Student: An arginine just past the end of a helix stands out in this site, offering both a positive charge and a long stem to lean against. It belongs to a DUF2007 domain-containing protein from a Flavobacteriales bacterium, and the binder is a nanobody.

The target sequence, possibly one domain of the protein: MGNWTLIFSAGSPHEAEMVRGRLEEHGINAVVMDQGSRLYPPLADVGVYVEPDHAVRAMHILRNSSEA

The starting nanobody: QVQLVESGGGVVQTGDSLMLSCTVSGHTVSTLSAGWFRQTPRKQREFVAAISAADDSTIYGNSVKGRFTVSRDNAKNMVYLRMNSLKPEDTAVYFCAVTNLVEVDDEDESYFSYWGQGTQVTVSS

How do they meet?

Tutor: Every structure and binding effect here comes from computation, not measurement. Numbering runs sequentially along each chain, with no antibody scheme. The nanobody's CDR3 follows the target strand from L6 to S9, reaches the helix bearing M59 and L62, and gathers around that arginine, R63. CDR1 adds hydrogen bonds to S9. Each trial mutates the best design so far, called the reference, and is compared with it.

Student: The first trial is V102S. The binder's valine rests against target L6 and I7 and shares a backbone hydrogen bond with I7. What happens?

Tutor: The mutation is expected to reduce affinity, and the complex cannot be modelled with confidence. Serine retains the backbone groups, but probably lacks the nonpolar bulk and strand preference that help valine sit here.

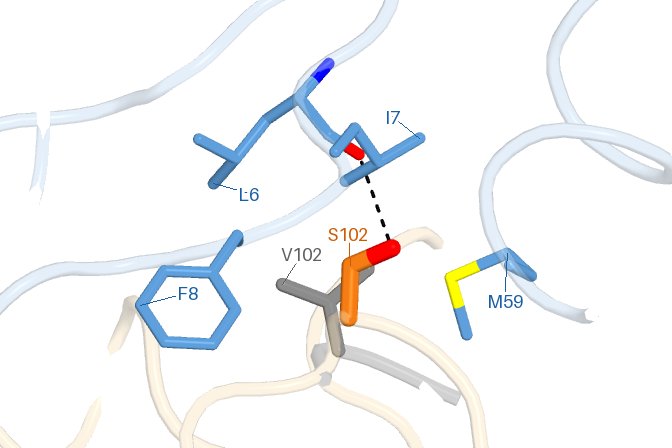
V102S near target L6, I7, F8 and M59, with the old side chain gray, the new one orange and target residues blue. Dashes in these pictures mark polar contacts in a single prediction; the description keeps to bonds found in a majority of the models.

Student: Next door, binder L101 nestles among target F8, M59, L62 and R63. What about L101P?

Tutor: That is a far poorer predicted binder, with no reliable placement on the target. Proline likely falls short of this mostly hydrophobic patch, and its ring may distort the backbone between two strand-pairing residues.

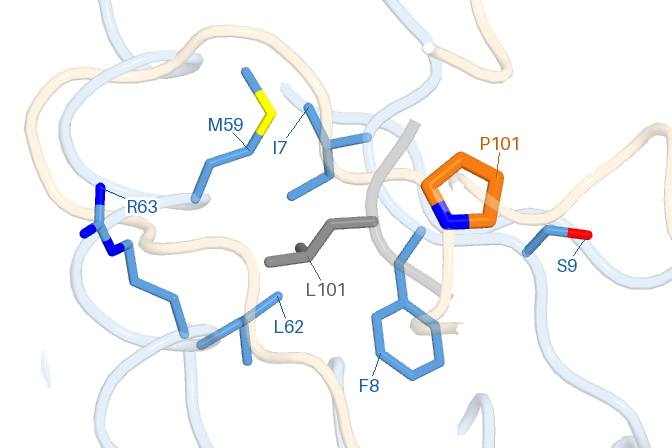
L101P overlaid on the reference pose, with target I7, F8, S9, M59, L62 and R63.

Student: Binder D108 forms a salt bridge with target R63, while Y111 lies against that arginine and hydrogen-bonds to it. How do D108F and Y111R fare together?

Tutor: They are computed to be strongly unfavorable, and the pose becomes uncertain. Removing an acid and adding a positive charge beside R63 could both hurt, but their effects cannot be separated.

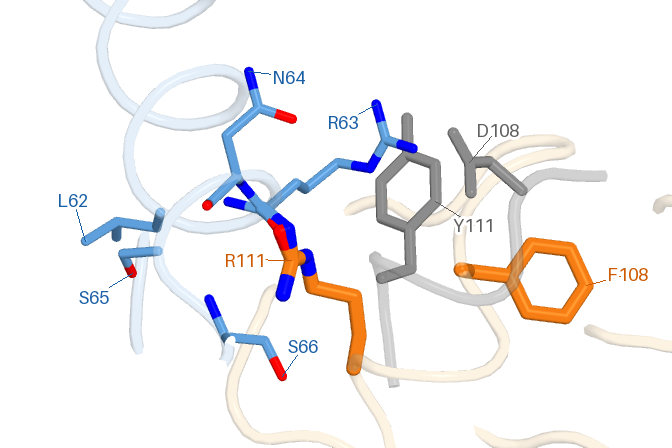
D108F and Y111R beside target L62, R63, N64, S65 and S66.

Student: And D108G alone? Besides bridging to R63, that aspartate sits close to a like charge, target E67.

Tutor: Affinity is expected to fall, and no trustworthy pose emerges. Any relief from repulsion is apparently outweighed by the lost salt bridge or by the freedom glycine gives the loop.

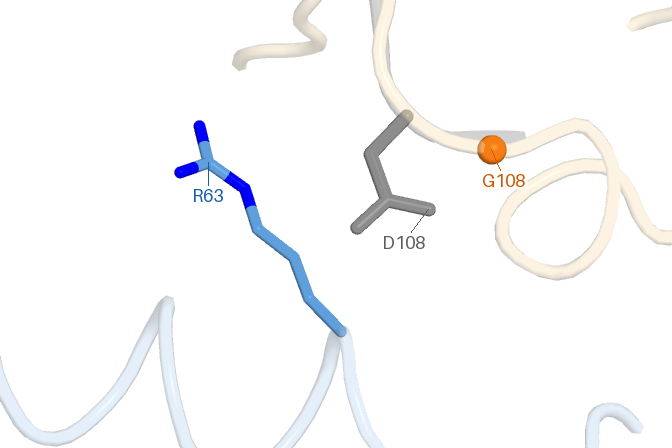
D108G with target R63.

Student: Y111D swaps the binder's tyrosine, which leans on and hydrogen-bonds to R63, for an acid. What follows?

Tutor: Predicted affinity is about unchanged. D111 makes a salt bridge with R63, as does binder D105, while D108 loses its own. Binder E103 gains a backbone hydrogen bond to R63, and T28 meets target D45. The loop seems to trade partners around the arginine without net gain, so the D108 bridge looks replaceable.

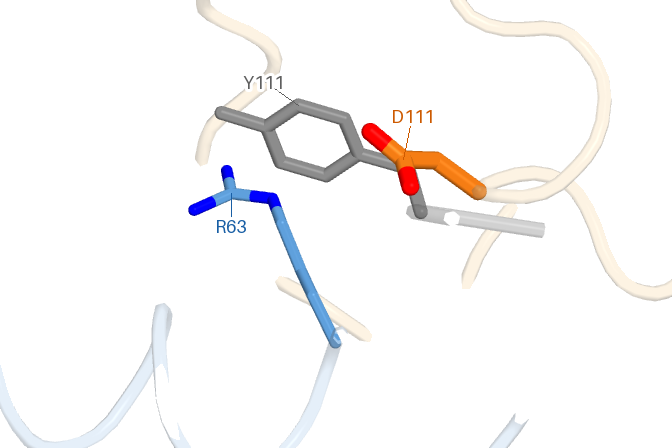
Y111D with target R63.

Student: Binder S110 hydrogen-bonds to target R63 and touches E67, and Y114 only grazes target E15. What do S110R and Y114I do as a pair?

Tutor: They give a poorer predicted binder whose position is unresolved. Arginine might be repelled by R63, or the tyrosine might support the CDR3 conformation. This trial cannot tell which mutation is responsible.

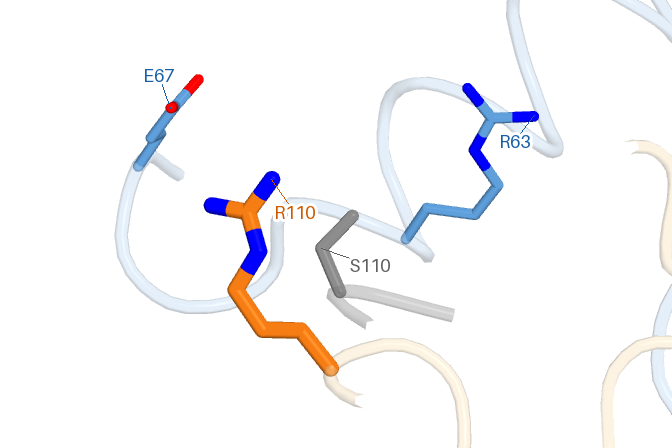
S110R near target R63 and E67.

Student: How about L101A with Y111W? That changes the leucine among F8, M59, L62 and R63, and the tyrosine against R63.

Tutor: The pair is expected to reduce affinity sharply, leaving no dependable model of the complex. Alanine would leave much of the hydrophobic patch uncovered, although the larger tryptophan may contribute too.

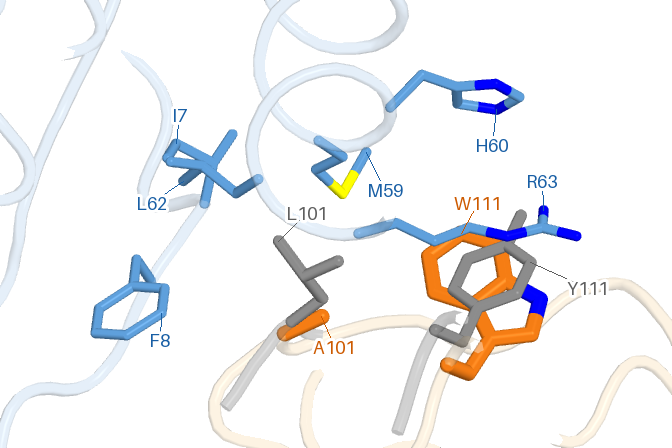
L101A and Y111W with target I7, F8, M59, H60, L62 and R63.

Student: Binder N100 contacts target F8 and S9 and hydrogen-bonds to the S9 backbone, while E103 brushes M59. What comes of N100Q plus E103Y?

Tutor: The combination is computed to be neutral. Q100 preserves those contacts and reaches far enough to hydrogen-bond to target E15, and Y103 settles against M59. Extra contacts evidently need not improve the prediction.

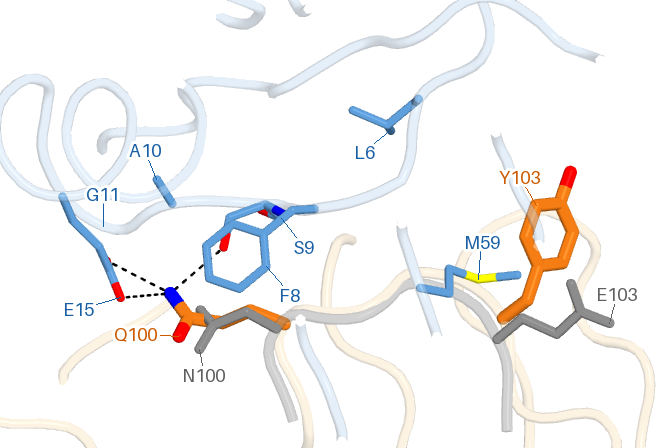
N100Q and E103Y among target L6, F8, S9, A10, G11, E15 and M59.

Student: Back to the binder's valine against L6 and I7. What does V102W do?

Tutor: It is computed to be unfavorable, with the binding geometry in doubt. Since serine also falls short, I infer that this position suits a compact, branched, nonpolar side chain. Tryptophan may be too bulky to let the backbones pair.

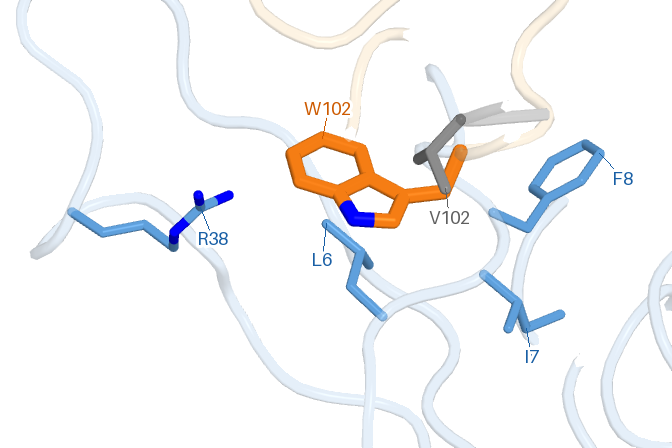
V102W near target L6, I7, F8 and R38.

Student: Y111H puts a smaller ring where the tyrosine touches and hydrogen-bonds to R63. What is the result?

Tutor: Expected affinity stays much the same. Histidine still lies against R63 but lacks the hydrogen bond, and D108 again lets go of the arginine. New hydrogen bonds from binder H27 to S9 and from the E103 backbone to R63 may compensate, along with a contact between T28 and target D45.

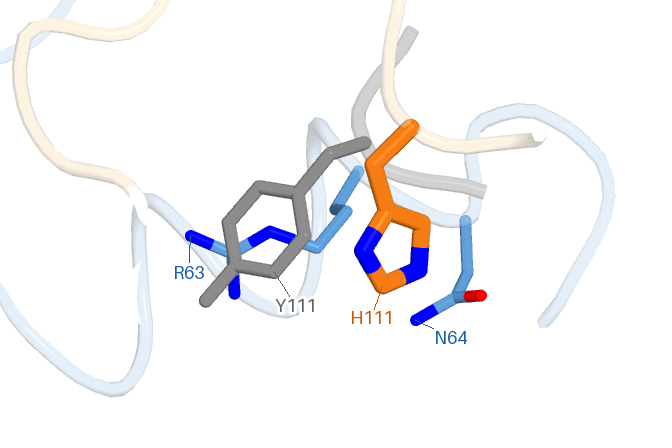
Y111H beside target R63 and N64.

Student: Binder D105 makes only glancing contact with R63. What about D105P?

Tutor: It is expected to enhance affinity, and this design becomes the reference. The proline itself merely skims target M59. Elsewhere, the backbone of binder F112 gains a hydrogen bond to target N64, while H27 loses its bond to S9, and L101 and D108 no longer press against R63. Proline restricts the backbone, so the benefit may come from shaping CDR3 more than from direct contact.

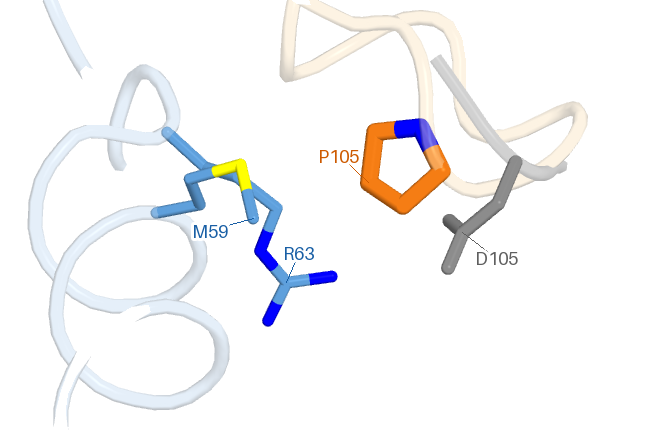
D105P with target M59 and R63.

Student: In this reference, binder N100 touches F8 and bonds to the S9 backbone, while S110 rests on R63 and pairs its backbone with N64. How do N100Q and S110N perform?

Tutor: They make an about equally good predicted binder, so the reference stays. Q100 again adds a bond to E15. N110 keeps the backbone link to N64 but leaves R63, and binder Y111 picks up M59. The backbone bonds survive at both positions, which may explain the tolerance.

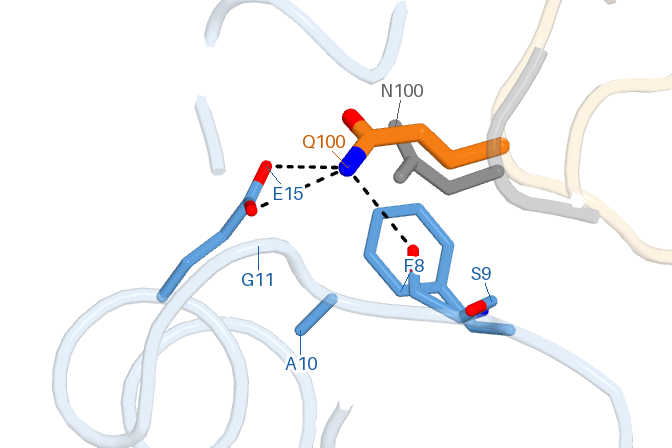
N100Q with target F8, S9, A10, G11 and E15.

Student: Binder G26 in CDR1 lightly touches target L43, and Y111 lies against R63. What happens with G26I and Y111H?

Tutor: A large drop in affinity is expected, and the nanobody cannot be placed convincingly. Y111H was neutral earlier, which casts suspicion on G26I, since isoleucine cannot adopt many of glycine's backbone angles. The reference has changed since then, though, so the blame is uncertain.

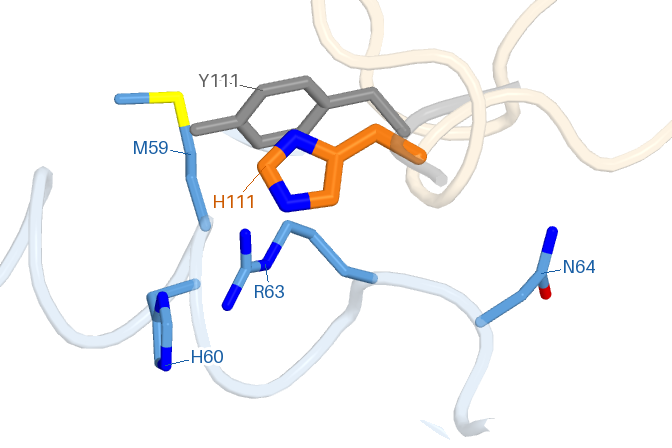
Y111H superimposed on the reference pose, with target M59, H60, R63 and N64.

Student: Binder L101 now sits against M59 and L62. How does L101T compare?

Tutor: It is computed to be highly unfavorable, again without a credible pose. Threonine is shorter and more polar. Like the proline and alanine variants, it suggests that the patch needs leucine's nonpolar reach.

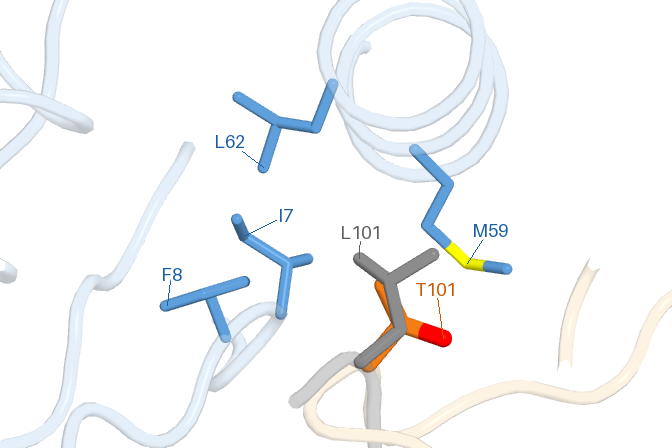
L101T with target I7, F8, M59 and L62.

Student: Binder H27 has only faint contacts with target S9, A10, G11 and L43, and S110 meets R63 and the N64 backbone. What of H27Q with S110R?

Tutor: This is a better predicted binder, and both mutations enter the reference. Q27 hydrogen-bonds to the S9 backbone and touches target A44. R110 lies along R63 and S66 and strengthens the backbone bonding with N64, perhaps offsetting the like charge on R63. Neither mutation can take sole credit, and S110R fared differently alongside Y114I in the starting design, so context appears to matter.

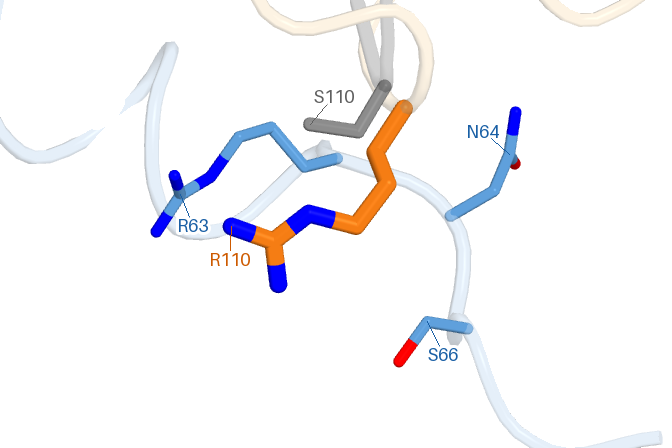
S110R beside target R63, N64 and S66.

Student: Binder E103 now rests against M59. What does E103R do?

Tutor: The charge reversal is expected to reduce affinity. R103 makes only marginal contact with M59, and R110 gives up part of its backbone bonding with N64. A small shift of the loop may account for the cost.

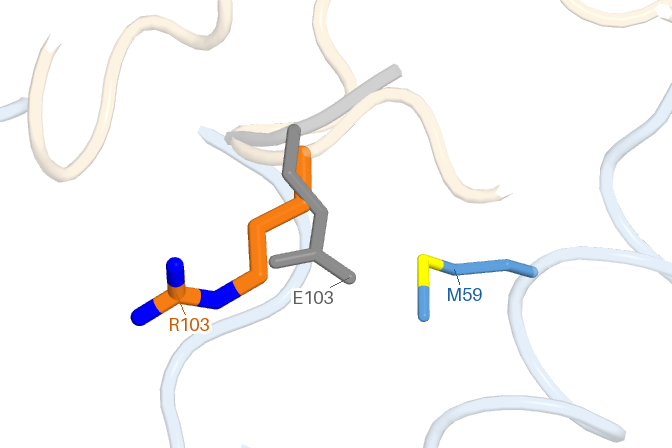
E103R with target M59.

Student: Binder L101 contacts F8, M59 and L62, while Y111 spans M59, H60 and R63 and hydrogen-bonds to H60. How do L101D and Y111F fare?

Tutor: The result is a much poorer predicted binder with no well-defined pose. Burying an acid in a hydrophobic patch is the likelier cause, given the other L101 variants, but phenylalanine also lacks the hydroxyl for bonding to H60.

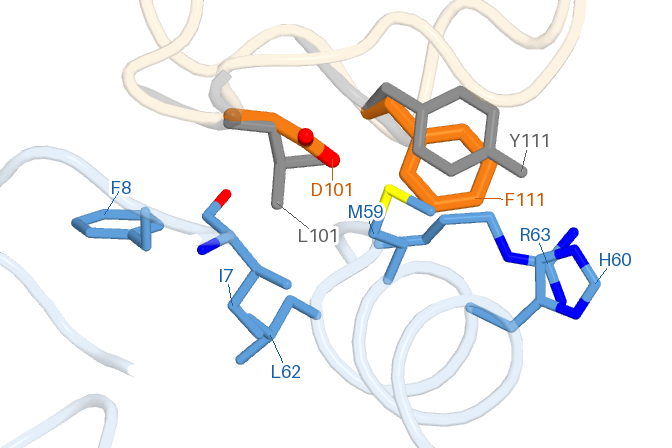
L101D and Y111F laid over the reference pose, with target I7, F8, M59, H60, L62 and R63.

Student: Consider N100Q with R110D. The binder's asparagine meets F8 and S9, and its arginine meets R63, N64 and S66.

Tutor: Together they are computed to be unfavorable. Q100 reaches E15 as before. D110 touches R63 without forming a salt bridge, loses S66 and keeps only part of the bonding to N64, while Y111 no longer rests against H60. N100Q appeared in neutral pairs earlier, so R110D is the more probable cause. An opposite charge near R63 is apparently not enough.

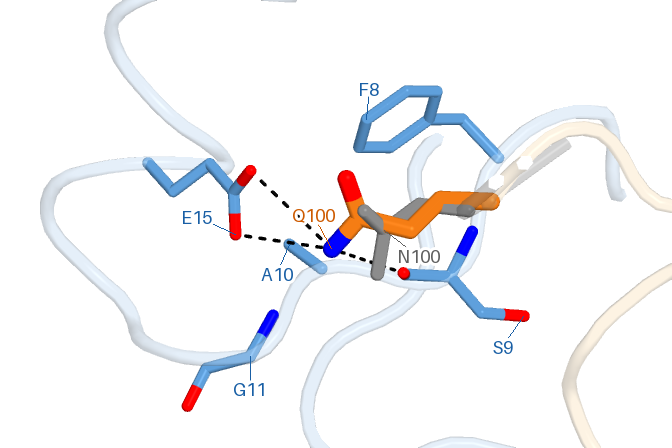
N100Q near target F8, S9, A10, G11 and E15.

Student: Binder T31 is just within reach of target S9, A44 and D45, and E103 lies against M59. What about T31R with E103R?

Tutor: The pair is expected to enhance affinity and becomes the reference. R31 lies against D45 and forms a salt bridge with it, while R103 only skirts target T5, L6 and M59. E103R alone was unfavorable on the same background, so the gain points to T31R, whose long, positive side chain suits that acidic loop residue.

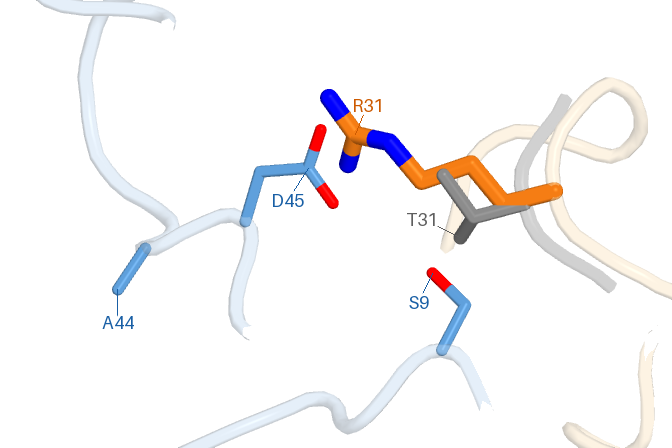
T31R with target S9, A44 and D45.

Student: Which design is best overall?

Tutor: That one, carrying H27Q, T31R, E103R, D105P and S110R. It is a far better predicted binder than the starting nanobody, and its interface is modelled with confidence.

Its sequence: QVQLVESGGGVVQTGDSLMLSCTVSGQTVSRLSAGWFRQTPRKQREFVAAISAADDSTIYGNSVKGRFTVSRDNAKNMVYLRMNSLKPEDTAVYFCAVTNLVRVPDEDERYFSYWGQGTQVTVSS

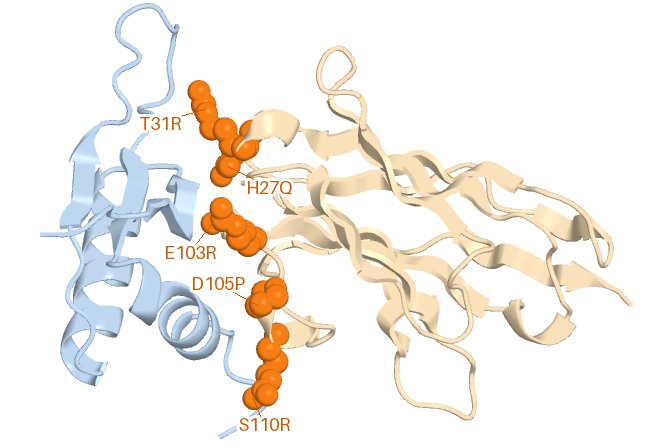
The whole final complex, with the target pale blue, the binder pale orange and side chains that differ from the start as orange spheres.

Student: So what does this target want from a binder?

Tutor: The predictions favor a CDR3 that pairs its backbone with the target strand, through binder N100 at S9 and V102 at I7. Position 100 seems to accept either asparagine or glutamine, while 102 favors compact, nonpolar valine. Leucine at 101 covers target F8, M59 and L62, and every variant that replaces it fares far worse.

Around these, they favor proline at 105, an acid at 108 facing target R63, and tyrosine at 111 across M59, H60 and R63, although aspartate and histidine are tolerated there in the starting design. Binder R110, F112 and S113 hydrogen-bond to target N64, the first two through their backbones. In CDR1, arginine at 31 complements target D45. Glutamine at 27 arrives together with R110, so its own value is unclear.

The predictions argue against shortening L101 or making it polar, against serine or tryptophan at 102 and glycine at 108, and more tentatively against bulk at 26 and an acid at 110. Even R103, present in the best design, is computed to be unfavorable on its own.